User: My target is a coil-containing protein from unclassified Caudoviricetes, possibly a single domain of it.

Target: MKLTLKTCLARADELGIEIHGDPSYRGDCPLEDSDLASFFAWDRYNYPQYESLIFHCETEFNPTSDSSYAYHTKSKAKGRLDGIADIVCLPVSSGAPAFLCELKRLDISKSLASKKRKEHFETQLLLLSSQKSFGNIAIVALGLEATRTAFKEYIDEYGKS

Starting minibinder: GRKKFLKDLEKEYEKRKKKFSGFDPRVRSRLLSFMDRQVSGLQKLVEDSDDDNFDLFEIFFRWFFRIMDTYARKLRRRLRR

Folding the sequences together gives this model.
Amino acid sequence: MKLTLKTCLARADELGIEIHGDPSYRGDCPLEDSDLASFFAWDRYNYPQYESLIFHCETEFNPTSDSSYAYHTKSKAKGRLDGIADIVCLPVSSGAPAFLCELKRLDISKSLASKKRKEHFETQLLLLSSQKSFGNIAIVALGLEATRTAFKEYIDEYGKS
Amino acid sequence: GRKKFLKDLEKEYEKRKKKFSGFDPRVRSRLLSFMDRQVSGLQKLVEDSDDDNFDLFEIFFRWFFRIMDTYARKLRRRLRR
């Protein structure tokens, strides 16, 4: 199957993964790392009560803490599978789902510009789909505002009143 | 194969749970509740599937334990502040 932006978006729909934002937007926009940094700064300022539950999974593999990773993922260890669920928030209340969000650029075509990035996106969608099947909130968000809005909605629904 | 994967999954999970014994009980409970779902969900996926999907299951395995390891580092830094 030929990987295009259109088939990547159709694949998200097929797997039941919501994309928050406007996937048709094209234009100048911040890098993913810039939006991630802004999101976590905003989160620490606005939701300090949840700081211990939310984190960014670093993209670089750290082999000093996991020898079993080395055995099972040796052929895939070198950076090919980075960026899996960039934002993870553990359940904010008893019985709540966790919140998992893959942040992409406001112009998603810039995030998925190459064949390798499109293939990696398929892996990200499969992980998000598994999280949804485990009962968690698992989404893709395009840009900073969509990410902030999605997290605010999660907290409004599941946070303590 | 499948049997070894499931054995390794359980072994690594039990080993890592011990790393959280001294942490805030509420936060540890939220993490372990989340991770219990991950391990149980992956066990079911592996049990319900053909052996052809092991590359994907290894990715999930790595991701689950990267979450635990990252979170342990985050909590240890906070305890030292």

How does this design sit?

Model: It rests on its second and third helices. Binder Phe34 meets target Leu90, Ala98 and Leu100, while binder Trp63 lies against target Ile84, Leu100 and Gln131. All structures and outcomes here are computed, not measured. Each variant is compared with the baseline, the best design so far.

User: What does Phe34Gln/Lys74Tyr do to the binder?

Model: Predicted affinity decreases sharply, so neither mutation is kept. Binder residue 34 leaves its hydrophobic patch for target Pro91. Residue 74 trades backbone hydrogen bonds to target Glu51 and Ile54 for contact with Ser52 and Leu53, and the binder shifts. Polar glutamine probably suits that patch poorly, though either mutation could be responsible.

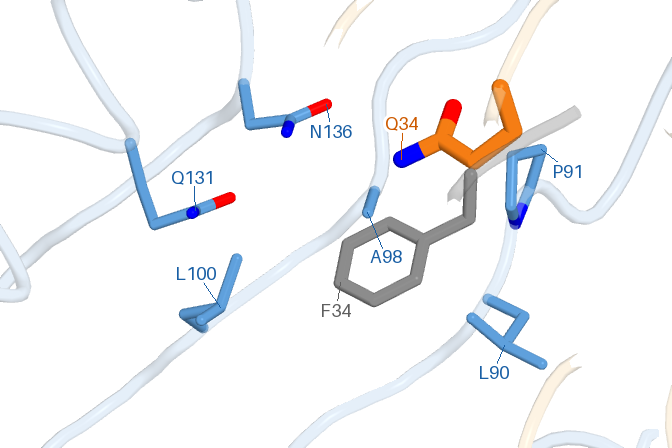
Phe34Gln near target Leu90, Ala98 and Leu100, with the old side chain gray, the new one orange and target residues blue. Only one of the repeated predictions is pictured each time, with dashes for its possible hydrogen bonds; only those that persist from model to model count as bonds in the text.

User: And Arg62Asp?

Model: It ranks about the same, and the baseline stays. On helix 3, arginine touches target Phe61, Thr73 and Leu81, whereas aspartate keeps only Thr73 and hydrogen-bonds to it. That bond may offset the lost packing.

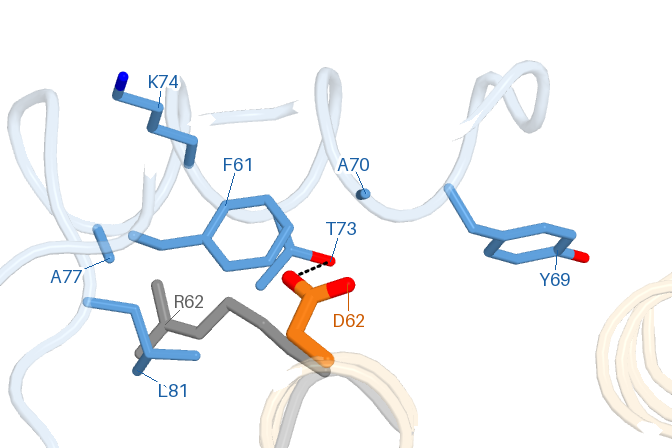
Arg62Asp with target Phe61, Thr73 and Leu81.

User: How about Glu12Ile/Arg78Lys?

Model: Predicted affinity hardly moves, so both are set aside. Ile12 gives helix 1 a contact with target Ser68, while position 78 loses its salt bridge to target Glu51 and only grazes Ser52. The effects may be small or may cancel.

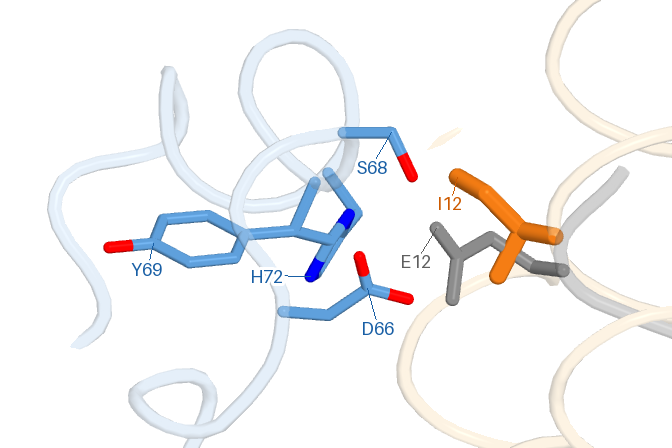
Glu12Ile with target Ser68, Tyr69 and His72.

User: What happens with Leu31Met/Trp63Leu?

Model: The ranking is essentially unchanged, and the starting design remains the baseline. Methionine preserves the contact with target Leu90. At binder position 63, leucine keeps target Ile84 but exchanges Leu100 and Gln131 for Leu127, suggesting that the large tryptophan ring is dispensable.

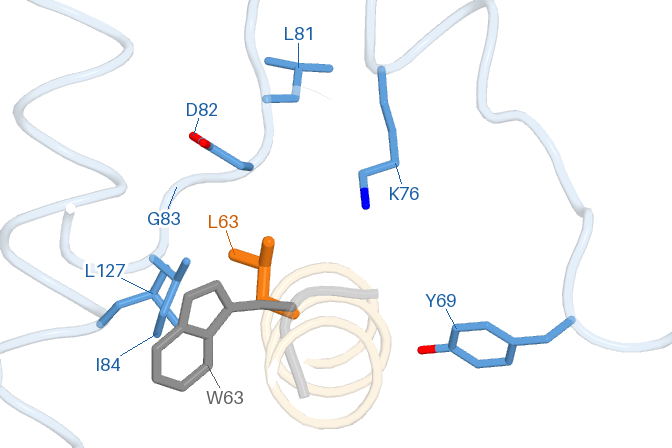
Trp63Leu with target Ile84 and Leu127.

User: What about Trp63Ala/Arg66Ala?

Model: This pair is predicted to strengthen binding and becomes the baseline. Ala63 touches target Leu127 in place of tryptophan's partners, and position 66 gives up hydrogen bonds to the backbone of target Glu58 and Thr59. The binder resettles, bringing its Ile59 onto target Leu127 and its Ile67 onto target Ile84. Removing bulk may let helix 3 sit more comfortably, although neither mutation can be credited alone.

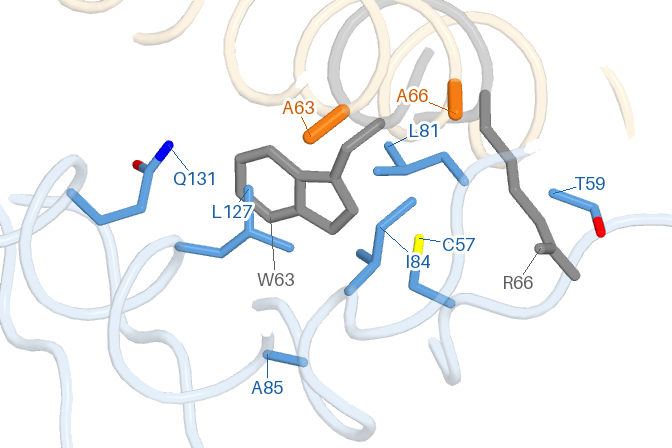
Trp63Ala/Arg66Ala with target Thr59, Ile84 and Leu127.

User: From there, what does Ser33Gln/Arg37Glu do?

Model: It ranks worse and is dropped. On helix 2, Gln33 gains hydrogen bonds to the backbone of target Gly95 and Ala96. Glu37 stays against target Phe134 but bonds to Asn136 instead of the Gly135 backbone, and the binder moves. Glutamate cannot donate hydrogen bonds to backbone carbonyls as arginine does, which may contribute.

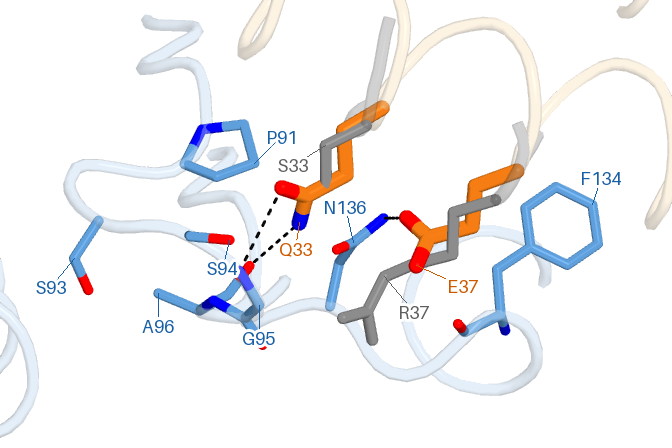
Ser33Gln/Arg37Glu with target Gly95, Ala96, Phe134 and Asn136.

User: And Gln38Asn?

Model: Predicted affinity increases, and the mutation is carried forward. Both amides hydrogen-bond to target Gln131 and touch Phe134, but asparagine is one carbon shorter. New contacts appear nearby: binder Phe34 with target Gln131, binder Arg37 with the target Ala96 backbone, and binder Leu42 with target Phe134. The shorter side chain plausibly lets helix 2 nestle closer.

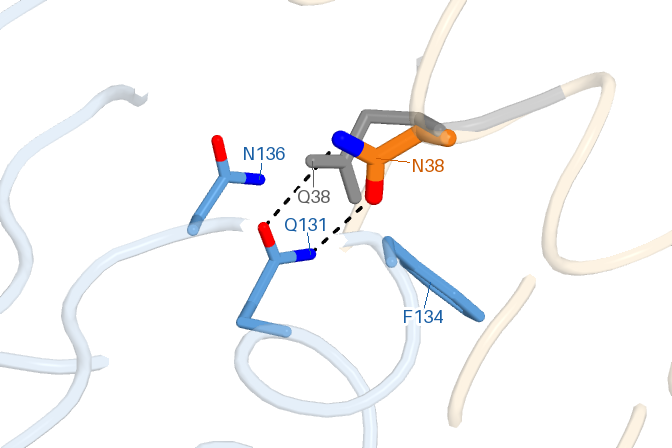
Gln38Asn with target Gln131, Phe134 and Asn136.

User: How does Val27Ala/Arg30His fare?

Model: It is predicted to weaken binding, so the baseline holds. Binder position 27 loses a faint contact with target Ser52. His30 retains target Leu53, Val92 and the backbone hydrogen bond to Pro91, but no longer lies against Pro91 or Ser93. Arginine's reach may suit this loop better, though the two mutations are not separated.

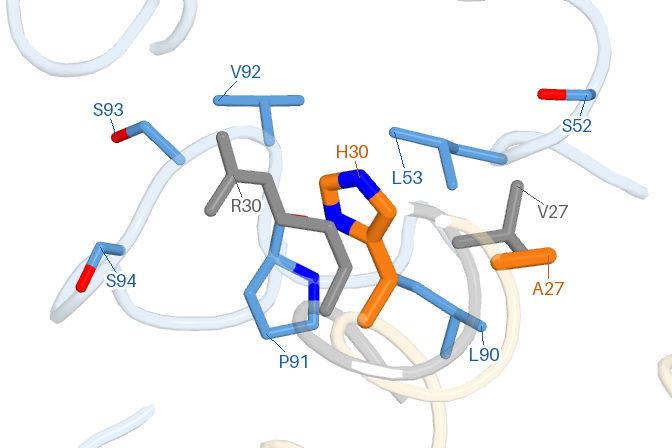
Val27Ala/Arg30His with target Ser52, Leu53, Pro91 and Ser93.

User: What comes of Phe34Gln/Arg73Phe?

Model: It ranks far worse and is discarded. In the baseline, binder Phe34 contacts target Leu90, Ala98 and Gln131, and binder Arg73 forms a salt bridge with target Glu60. The variant cannot be placed reliably, so its contacts are unknown. Both variants containing Phe34Gln fall steeply, which implicates the lost ring without isolating it.

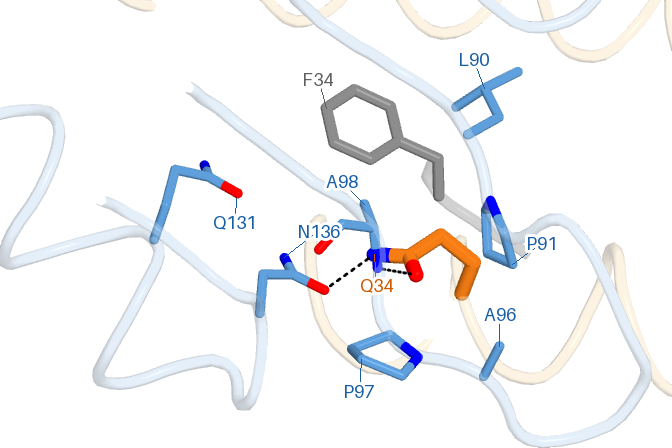
Phe34Gln with target Leu90, Ala98 and Gln131.

User: What about Leu45Glu/Tyr71Trp?

Model: There is a large decrease in predicted affinity, and neither is retained. Trp71 keeps tyrosine's contacts with target Phe55, Leu90 and the Ser52 backbone. Glu45 adds a hydrogen bond to target Ser133 but puts a charge against Phe134, which loses its contact with binder Leu42. Charge beside that ring, extra bulk at 71, or both could explain the drop.

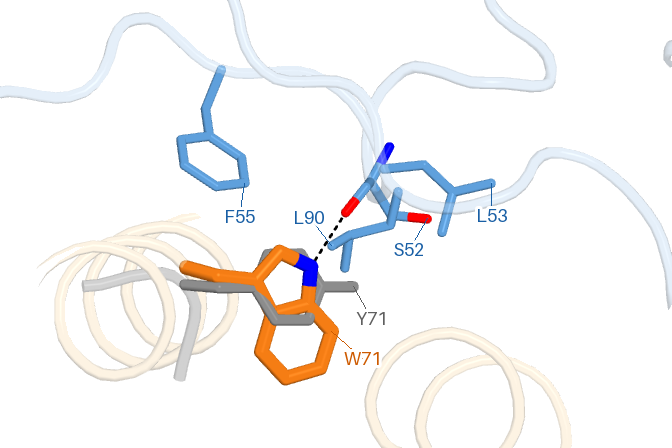
Tyr71Trp with target Ser52, Phe55 and Leu90.

User: And Gly41Tyr?

Model: This mutation is predicted to weaken binding greatly, so glycine stays. Where glycine only brushes target Phe134, tyrosine presses against it and Ser130. However, binder Leu42 loses target Phe134, and binder Arg37 loses its backbone bonds to target Gly95 and Ala96. The ring probably crowds a spot where helix 2 needs to approach closely.

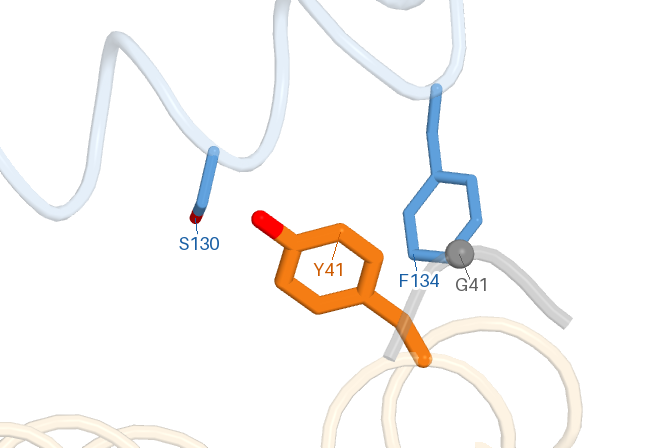
Gly41Tyr with target Ser130 and Phe134.

User: What does Ile59Phe/Tyr71Ile do?

Model: The variant ranks better and becomes the baseline. Binder Phe59 keeps target Leu127 and adds target Phe61 and Thr123. Ile71 gives up target Leu90 and the Ser52 backbone bond, keeping Phe55 and gaining Cys57. The binder repositions, with its Phe34 reaching target Val88 and Leu100. Redistributing bulk along helix 3 seems to improve the hydrophobic fit, but the gain belongs to the pair.

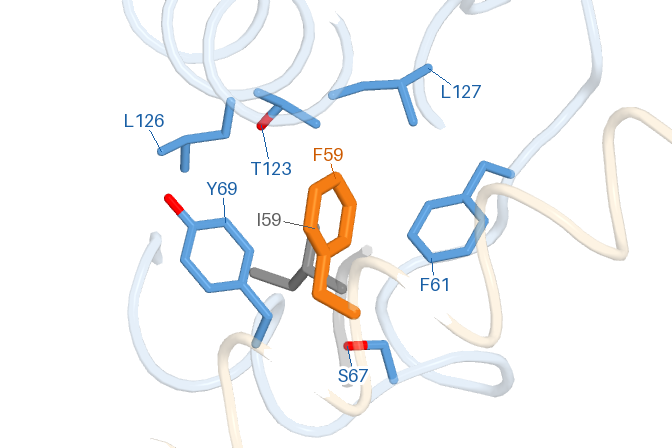
Ile59Phe with target Phe61, Thr123 and Leu127.

User: How about Arg62Asp/Phe64Val?

Model: Predicted affinity stays about level, and the baseline is unchanged. Binder Arg62 rests on target Phe61, which aspartate merely skims. Position 64 is marginal either way, brushing target Gln131 before and Phe134 after. Neither side chain appears to carry much of the interface.

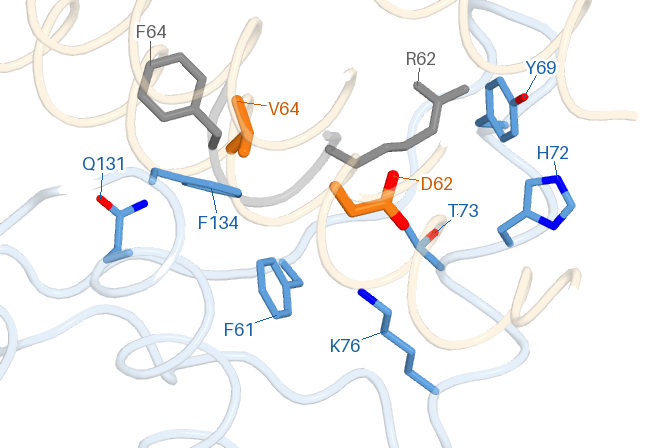
Arg62Asp/Phe64Val with target Phe61, Gln131 and Phe134.

User: And Lys3Arg/Phe61Met in the binder?

Model: It ranks much the same and is not adopted. Binder positions 3, on helix 1, and 61, on helix 3, make no lasting target contact before or after, which probably explains the indifference.

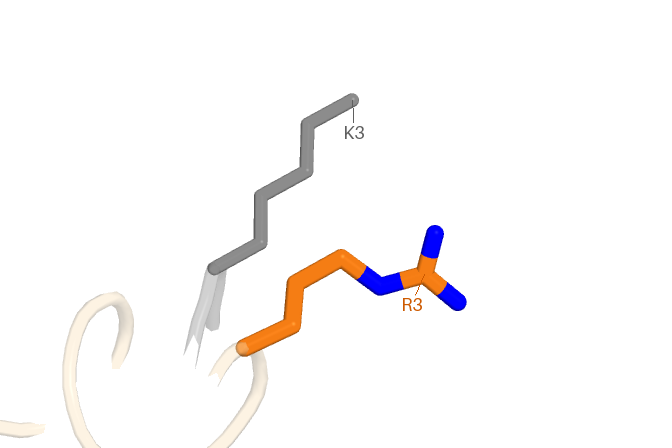
Lys3Arg, with no target residue near enough to draw.

User: What happens with Leu45Met/Arg78Met?

Model: Predicted binding is little changed, so the baseline stands. Met45 preserves a nonpolar contact with target Phe134. Met78 touches target Ser52 but loses arginine's contact with Phe55 and its backbone bonds to Ser52 and Ile54. The contacts do not explain why those losses cost so little.

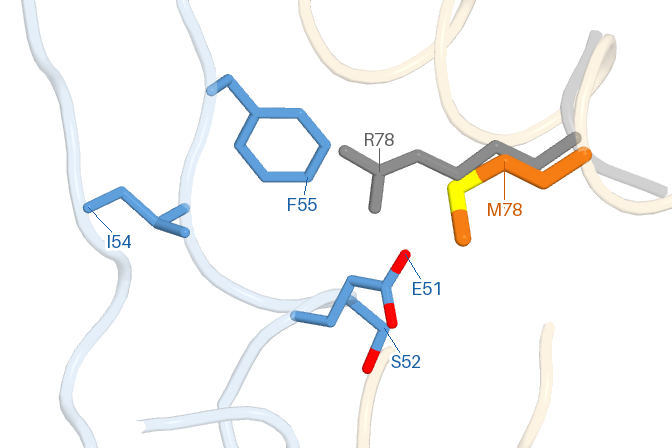
Arg78Met with target Ser52, Ile54 and Phe55.

User: Which design is best overall?

Model: The one carrying Gln38Asn/Ile59Phe/Trp63Ala/Arg66Ala/Tyr71Ile, which ranks far better than the start and has a confidently predicted interface.

Its sequence: GRKKFLKDLEKEYEKRKKKFSGFDPRVRSRLLSFMDRNVSGLQKLVEDSDDDNFDLFEFFFRAFFAIMDTIARKLRRRLRR

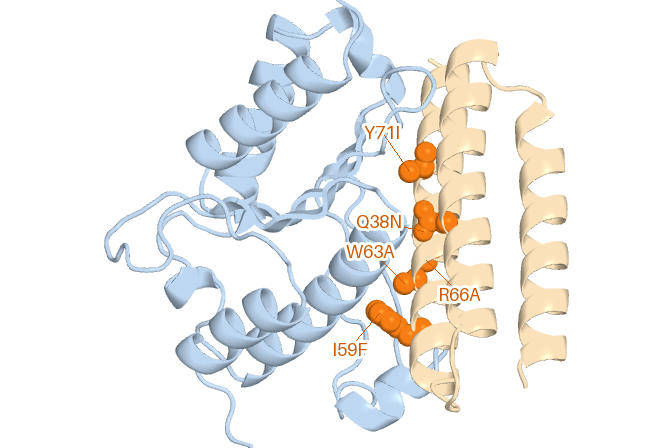
The final complex, with the target pale blue, the binder pale orange and side chains that differ from the start as orange spheres.

User: So what does this target want from a binder?

Model: The predictions favor two closely seated helices with hydrophobic contacts edged by hydrogen bonds. On helix 2, they favor an aromatic Phe34 against target Val88, Leu90, Ala98 and Leu100, a short amide at 38 bonding to target Gln131, and nonpolar side chains at 42 and 45 against target Phe134. Binder Arg30 and Arg37 supply long donors that reach the target backbone.

On helix 3, they favor an aromatic residue at 59 against target Phe61, Thr123 and Leu127, paired with isoleucine at 71 against target Phe55 and Cys57, and alanines together at 63 and 66. Binder positions 62 and 78 appear tolerant.

The clearest thing to avoid is a bulky ring at binder position 41. Paired mutations also caution against a polar residue at 34, histidine at 30, glutamate at 37 or 45, and tryptophan at 71. In these predictions, a side chain's added contacts seem to help only if its neighbors can still sit well.